# Building a nanobody interface on an epimerase

The target is dihydroneopterin triphosphate 2'-epimerase from Gammaproteobacteria: MSQPDAIIRIKNLRLRTFIGIKEEEIANRQDVVVNVAIHYPADKARDSEDINDALNYRTITKRIISHLENGRFSLLEKLTQDVLNIACEHHWVTYAEVEIDKLHALRYADSVSMTMSWRR

The starting binder is a nanobody (VHH): QVQLVETGGGLVQAGGSLRLSCAASGNISSIYVTGWFRQAPGKQRELVAAIFDSGFKYYADSVKGRFTISRDNTKGSVYLQMNSLKPEDTAVYYCAAVLSSGNQTGFGYWGRGTQVTVSS

A model of the two together, with the target as the first chain:
């Protein structure tokens, strides 16, 4: 029968990074909001005999934080793709989706966002 | 650490052309963006062009269509081709860089500058 998926969501992870091509954007960090959904087979966690091999949302979150805080990004597409690659690293993952909001990109909007996804 | 050295400045008649070169040495593989700034007497320094590690290019409105930034990927040198020069382009031109890692705001590495003088 079909194997049900579990979903881990990292919700509204608020970080500061360098994003954009204008002088003020090169010079100053901006607020971004990261949302991640990661799908994996529900029985993998129950049946795993090695906890060190388990999908770990804390490890994924730490990698995302480190990548954004230590990096510089010219395009929102590149930033989003990089976070998606981190989200997809674990071999259990069957689907992942990343949305990144650039909060101060437009005067009258809350944000501009980029969404990217990957599936096995 | 990187060191930057500008060459190619000089005196040119209005309507003429010059090509500036920025030679980089040291840890040049870590450069995220190389920019050309200029400063005329009594004016603030301004970014006129930049080239990112991705190959994306930025131009200030005042030089768009007249200046072209490029990079020799084998040498890591960055060039500014300046065409249709005007007396208002007269300035000291500086090459500057931002490295891909670190928390430094703005351009942290600067050359000594090269004088460009455009006579009427």
């Amino acid at each position: 029968m079909s194997q049900p998926d579990a979903i881990i969501r990292i919700k509204n992870l608020r970080l500061r990074t360098f994003i954009g091509i204008k002088e003020e954007e090169i010079a100053n960090r901006q607020d971004v909001v990261v949302n991640v959904a990661i799908h994996y087979p529900a029985d993998k966690a129950r049946d795993s005999e090695d906890i060190n091999d388990a999908l770990n949302y804390r490890t994924i979150t730490k990698r995302i934080i480190s990548h954004l805080e230590n990096g510089r990004f010219s395009l929102l597409e590149k930033l989003t793709q990089d976070v998606l690659n981190i989200a997809c690293e674990h071999h259990w993952v069957t689907y992942a989706e990343v949305e990144i909001d650039k909060l101060h990109a437009l005067r009258y909007a809350d944000s501009v966002s980029m969404t990217m996804s990957w599936r096995r | 650490q990187v060191q930057l050295v500008e060459t190619g400045g000089g005196l040119v008649q209005a309507g003429g052309s010059l090509r500036l070169s920025c030679a980089a040495s040291g840890n040049i593989s870590s450069i995220y963006v190389t920019g050309w700034f200029r400063q005329a007497p009594g004016k603030q320094r301004e970014l006129v062009a930049a080239i990112f590690d991705s190959g994306f290019k930025y131009y200030a409105d005042s030089v768009k269509g007249r200046f072209t930034i490029s990079r020799d990927n084998t040498k890591g040198s960055v060039y500014l081709q300046m065409n249709s020069l005007k007396p208002e382009d007269t300035a000291v031109y500086y090459c500057a860089a931002v490295l891909s890692s670190g928390n430094q705001t703005g351009f942290g590495y600067w050359g000594r500058g090269t004088q460009v003088t455009v006579s009427s």

Numbering runs sequentially along each chain, without an antibody scheme. The site spans two stretches of the target, F18 to R29 and E69 to L75, both part helix and part loop. The binder reaches it with all three CDRs and with framework residues F37 and L47, which rest against target E23.

Nothing here was assayed: every structure and every effect on binding is a model's prediction. Each variant is built from and compared with the reference, the best design so far.

## The CDR2 and CDR3 loops

The first variant combines K57T, S100E, G102P and T105E. Binder K57 has no steady contact, while S100 grazes target N70 and R72, G102 grazes R29 and R72, and T105 grazes A27. This variant's predicted binding is weaker than the starting design's. It cannot be placed reliably on the target. Proline may constrain CDR3, but the four mutations cannot be separated.

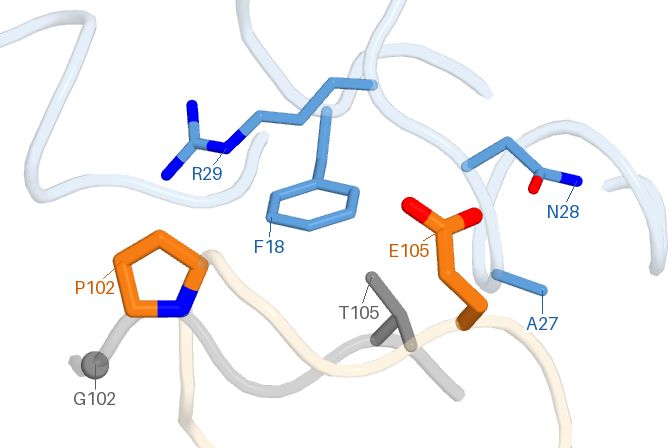
T105E and G102P near target F18, A27, N28 and R29, with old side chains gray, new ones orange and target residues blue. These views use one predicted model apiece and draw its polar contacts as dashes; the description keeps to bonds found in a majority of the models.

Next come S54H, F56W, L99Y and F107W. Binder S54 brushes target S74, F56 lies against I21, the L99 backbone hydrogen-bonds to R72, and F107 rests on I26. Variant versus reference, as modelled: far weaker. No dependable pose emerges. All four side chains grow, so crowding is plausible, though its source is unknown.

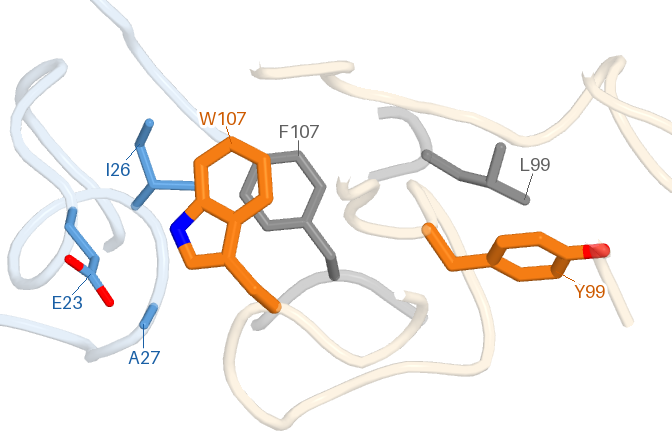
F107W and L99Y, with target E23, I26 and A27.

Another variant carries S54N, Y58F, L99G and G102Q. Binder Y58 lightly touches target I21, and the other three have the contacts already described. Seemingly, its computed affinity is lower than the reference's. Its placement is uncertain. Glycine at 99 could loosen a backbone that bonds to R72, but that mutation is not isolated.

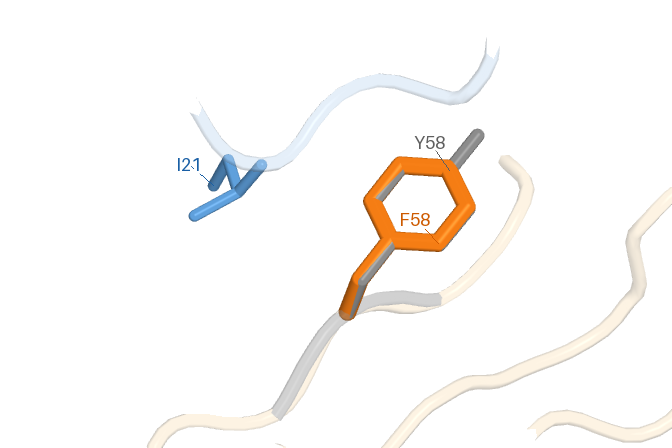
Y58F beside target I21, overlaid on the reference pose.

## CDR1 at target R72 and S74

Binder Y32 lies against target R72 and hydrogen-bonds to the backbone of S74. Y32E replaces it with an acid, and the predicted binding is much weaker than the reference's. No reliable pose is found. Glutamate might pair with arginine, but that possibility apparently cannot make up for losing the ring.

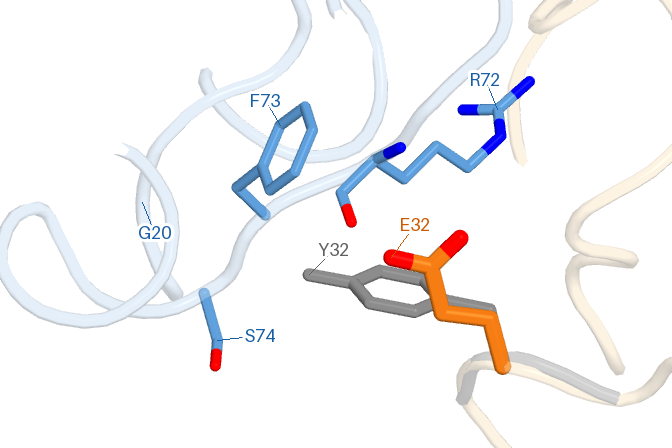
Y32E overlaid on the reference pose, with target G20, R72, F73 and S74.

Y32F removes only the hydroxyl from the same tyrosine. Y32F versus the reference, by prediction: about equivalent. The ring contacts target R72, F73 and S74. Its hydrogen bond is gone, while binder S54 gains one to S74. The hydroxyl looks dispensable, but the reference keeps Y32.

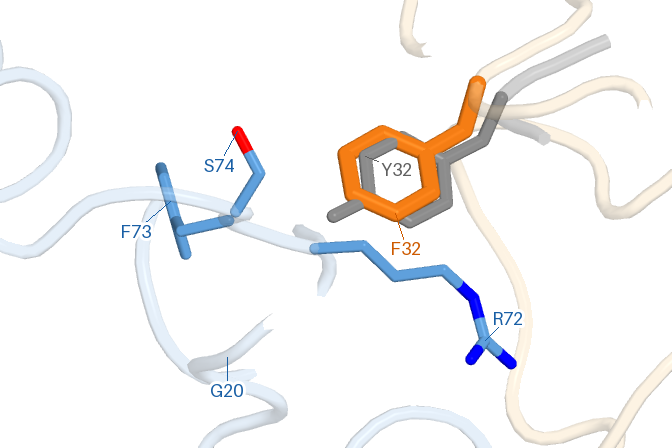
Y32F among target G20, R72, F73 and S74.

Y32N puts a short amide where the ring meets R72 and S74. Its modelled affinity appears lower than the reference's. The pose is unresolved, suggesting that hydrogen-bonding ability cannot replace a broad, flat surface.

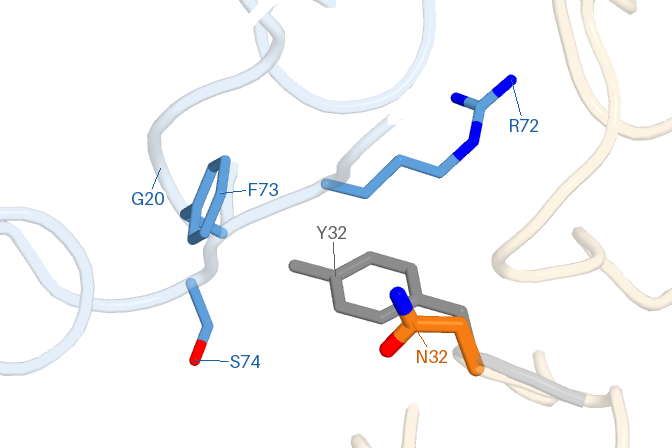
Y32N overlaid on the reference pose, with target G20, R72, F73 and S74.

## CDR3 and the neighbouring loops

G102S adds a small side chain to the binder glycine that skims target R29 and R72. Here predicted binding is on par with the reference's. The S102 backbone gains a hydrogen bond to R72 while binder L99 loses its own, which may amount to an even trade. The reference stands.

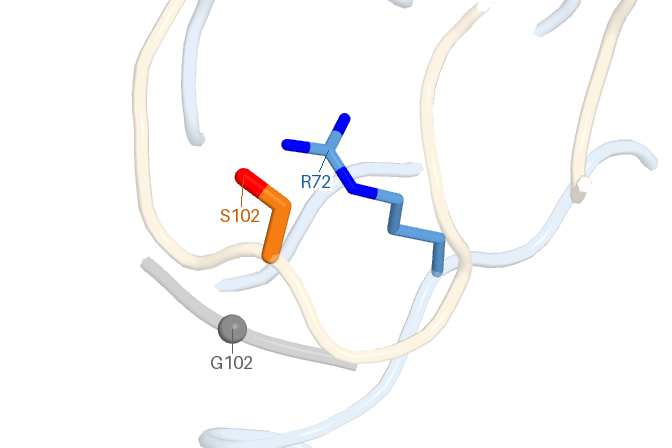
G102S beside target R72.

Y58R, S100Y, G102Y and F107R together alter three light contacts and the binder ring on target I26. This set versus the reference, as computed: far weaker. No convincing complex forms in the model. Two bulky tyrosines near R72, or a charge beside the nonpolar I26, could each be responsible.

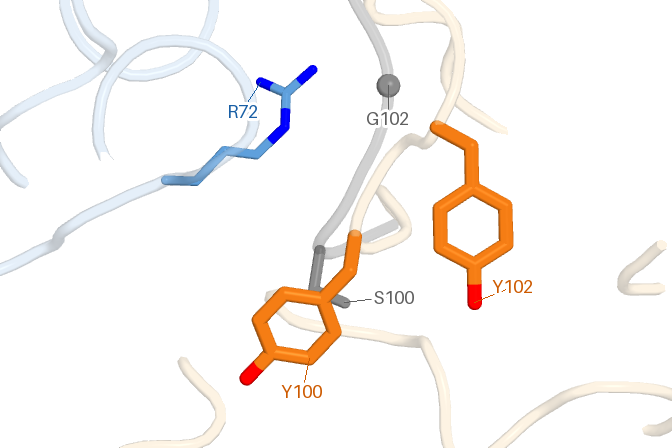
S100Y and G102Y near target R72, overlaid on the reference pose.

Y32F, Y58N, G102V and T105E combine the hydroxyl removal with changes at binder positions that graze target I21, R29 and R72, and A27. The predicted affinity comes out higher, and this variant becomes the reference, carrying all four forward.

Binder F32 contacts target R72, F73 and S74. N58 rests against I21 and hydrogen-bonds to its backbone, the V102 backbone bonds to R72, and E105 lies against F18. Marginal contacts have become firmer, which may explain the gain. Y32F alone was neutral, and no single mutation can take the credit.

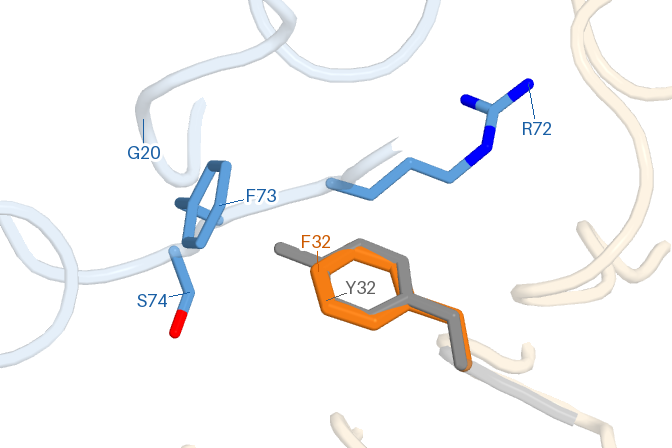
Y32F in the combined variant, with target G20, R72, F73 and S74.

## Side chains along the target's loops

F32M replaces the binder ring on target R72, F73 and S74 with a flexible, nonpolar chain. This variant's modelled binding is much weaker than the new reference's. It has no trustworthy pose, so hydrophobicity alone seems insufficient here.

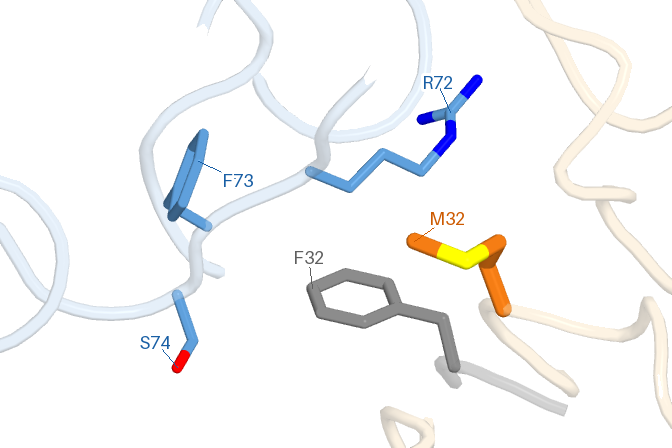
F32M with target R72, F73 and S74.

Binder F52 touches target I21, I26 and S74, bridging both stretches of the site. F52L versus the reference, in the prediction: far weaker. The binder's placement becomes uncertain. Leucine is probably too small to span the same surface.

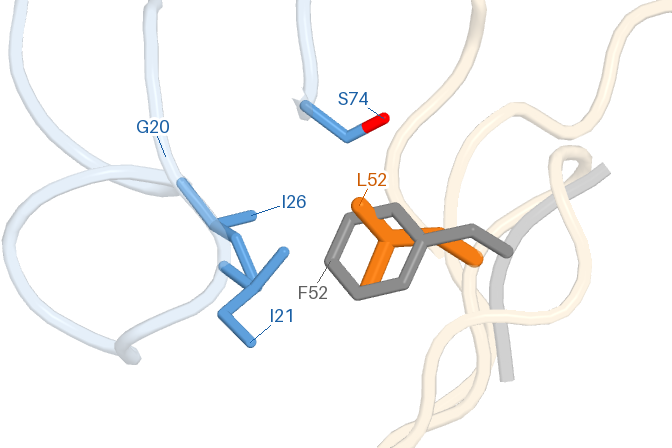
F52L with target G20, I21, I26 and S74.

F32D puts a short acid in place of the ring beside R72, F73 and S74. Its computed affinity appears much lower than the reference's. Again no pose is dependable. As with glutamate, charge seems a poor substitute for aromatic packing.

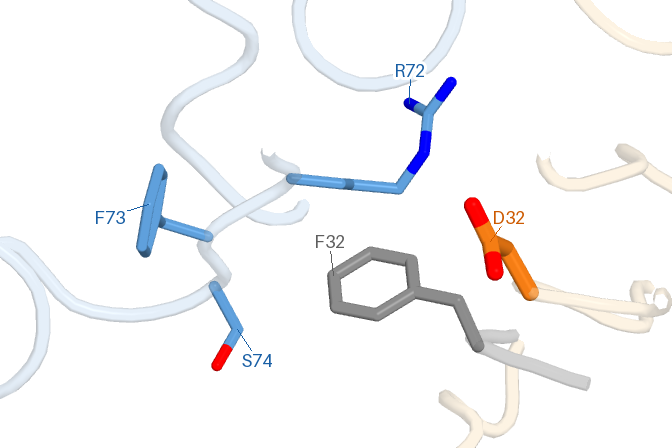
F32D with target R72, F73 and S74.

N58K lengthens and charges the binder residue that touches target I21 and bonds to its backbone. Its predicted binding is weaker than the reference's. Lysine keeps the hydrogen bond but loses the packing. Binder V33 also loses contact with I26, E105 with F18, and G106 loses its backbone bond to A27. The compact amide may seat the whole binder better.

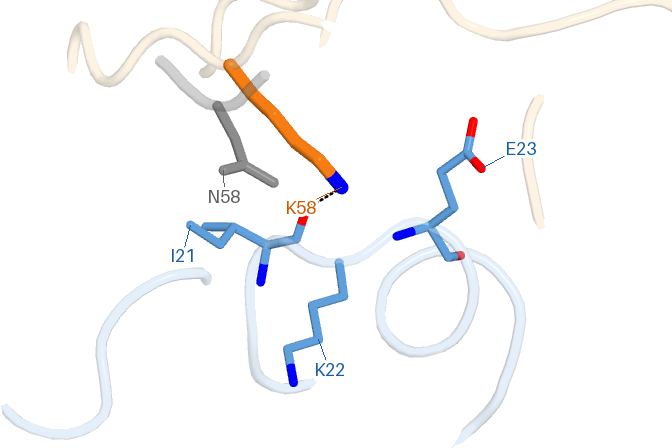
N58K beside target I21, K22 and E23.

F32H offers R72, F73 and S74 a smaller, more polar ring. F32H versus the reference, as modelled: weaker. Histidine retains only the R72 contact. Since tyrosine and phenylalanine behave alike, a six-membered ring probably fits this surface best.

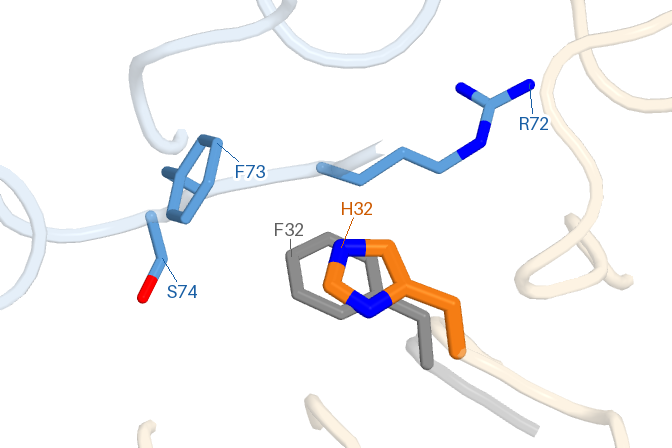
F32H with target R72, F73 and S74.

## Contacts around R29, I21 and I26

N103I removes the binder amide at a position that hydrogen-bonds to target R29. The predicted affinity is much lower than the reference's. No reliable pose remains. Isoleucine's side chain cannot accept a hydrogen bond, and its branching may also disturb the CDR3 turn.

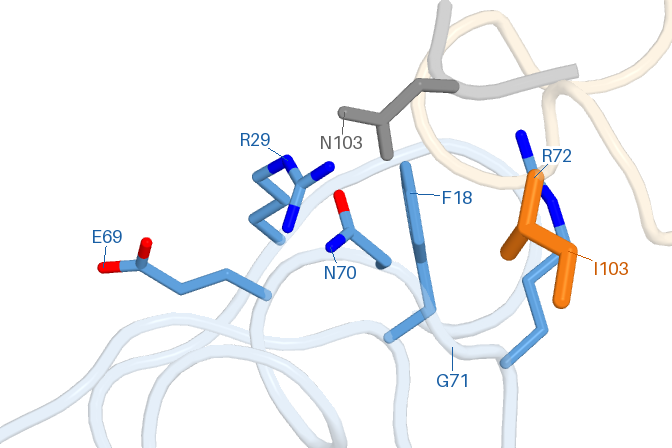
N103I overlaid on the reference pose, with target F18, R29, E69, N70, G71 and R72.

F56L shrinks the binder side chain lying against target I21. Its modelled binding is stronger, and it becomes the reference. L56 contacts target L75 instead, a natural nonpolar pairing that may suit the space better. However, binder V33 and E105 lose their contacts with I26 and F18, so the contacts explain the gain only partly.

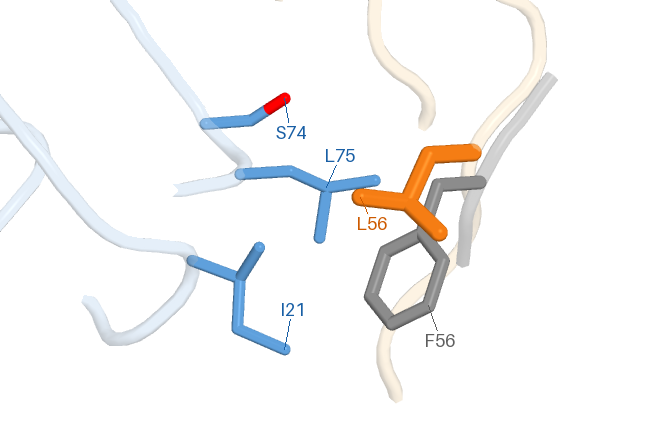
F56L with target I21, S74 and L75.

F107W enlarges the binder ring resting on target I26. F107W versus the reference, by prediction: stronger, and the mutation is kept. Tryptophan stays on I26 and adds a hydrogen bond to the E23 backbone, probably through its indole NH, which phenylalanine lacks. Binder V98 gains contact with I26, and E105 returns to F18. F107W also appeared in an earlier, much poorer combination, a reminder that a group's outcome says little about each member.

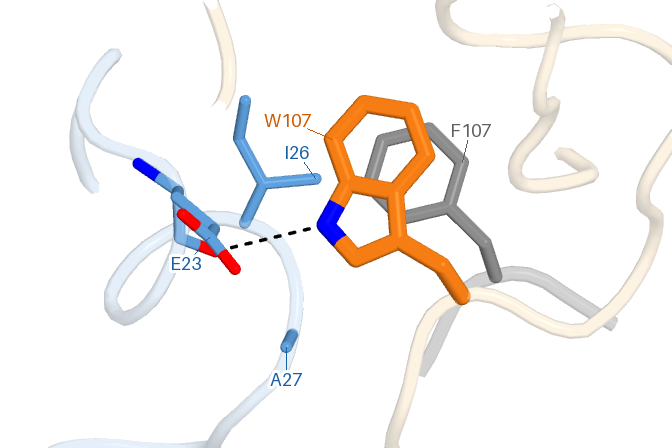
F107W with target E23, I26 and A27.

## What this target wants

The best design carries Y32F, F56L, Y58N, G102V, T105E and F107W: QVQLVETGGGLVQAGGSLRLSCAASGNISSIFVTGWFRQAPGKQRELVAAIFDSGLKNYADSVKGRFTISRDNTKGSVYLQMNSLKPEDTAVYYCAAVLSSVNQEGWGYWGRGTQVTVSS

Its interface is modelled with confidence, and its predicted binding is far stronger than the starting design's.

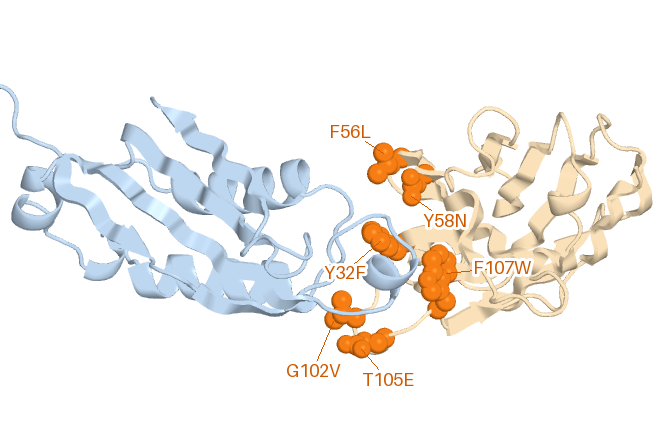
The whole final complex, with the target pale blue, the binder pale orange and side chains that differ from the start as orange spheres.

The predictions favor a binder that covers the target's nonpolar residues while hydrogen-bonding to nearby backbone. They favor phenylalanine or tyrosine at binder 32 against target R72, and phenylalanine at 52 across I21, I26 and S74. Leucine suits 56 beside L75, asparagine suits 58 at I21, and tryptophan suits 107 between I26 and E23.

CDR3 contributes largely through its backbone, with binder L99, S101 and Q104 bonding to target R72, V102 to R29, and G106 to A27. V102 and E105 also contact F18, though neither was tested alone. N103 is worth keeping, even though its R29 bond is not among the final contacts.

The predictions disfavor acids, asparagine, methionine and histidine at binder 32, leucine at 52, lysine at 58 and isoleucine at 103. They also argue for caution in adding several bulky side chains at once.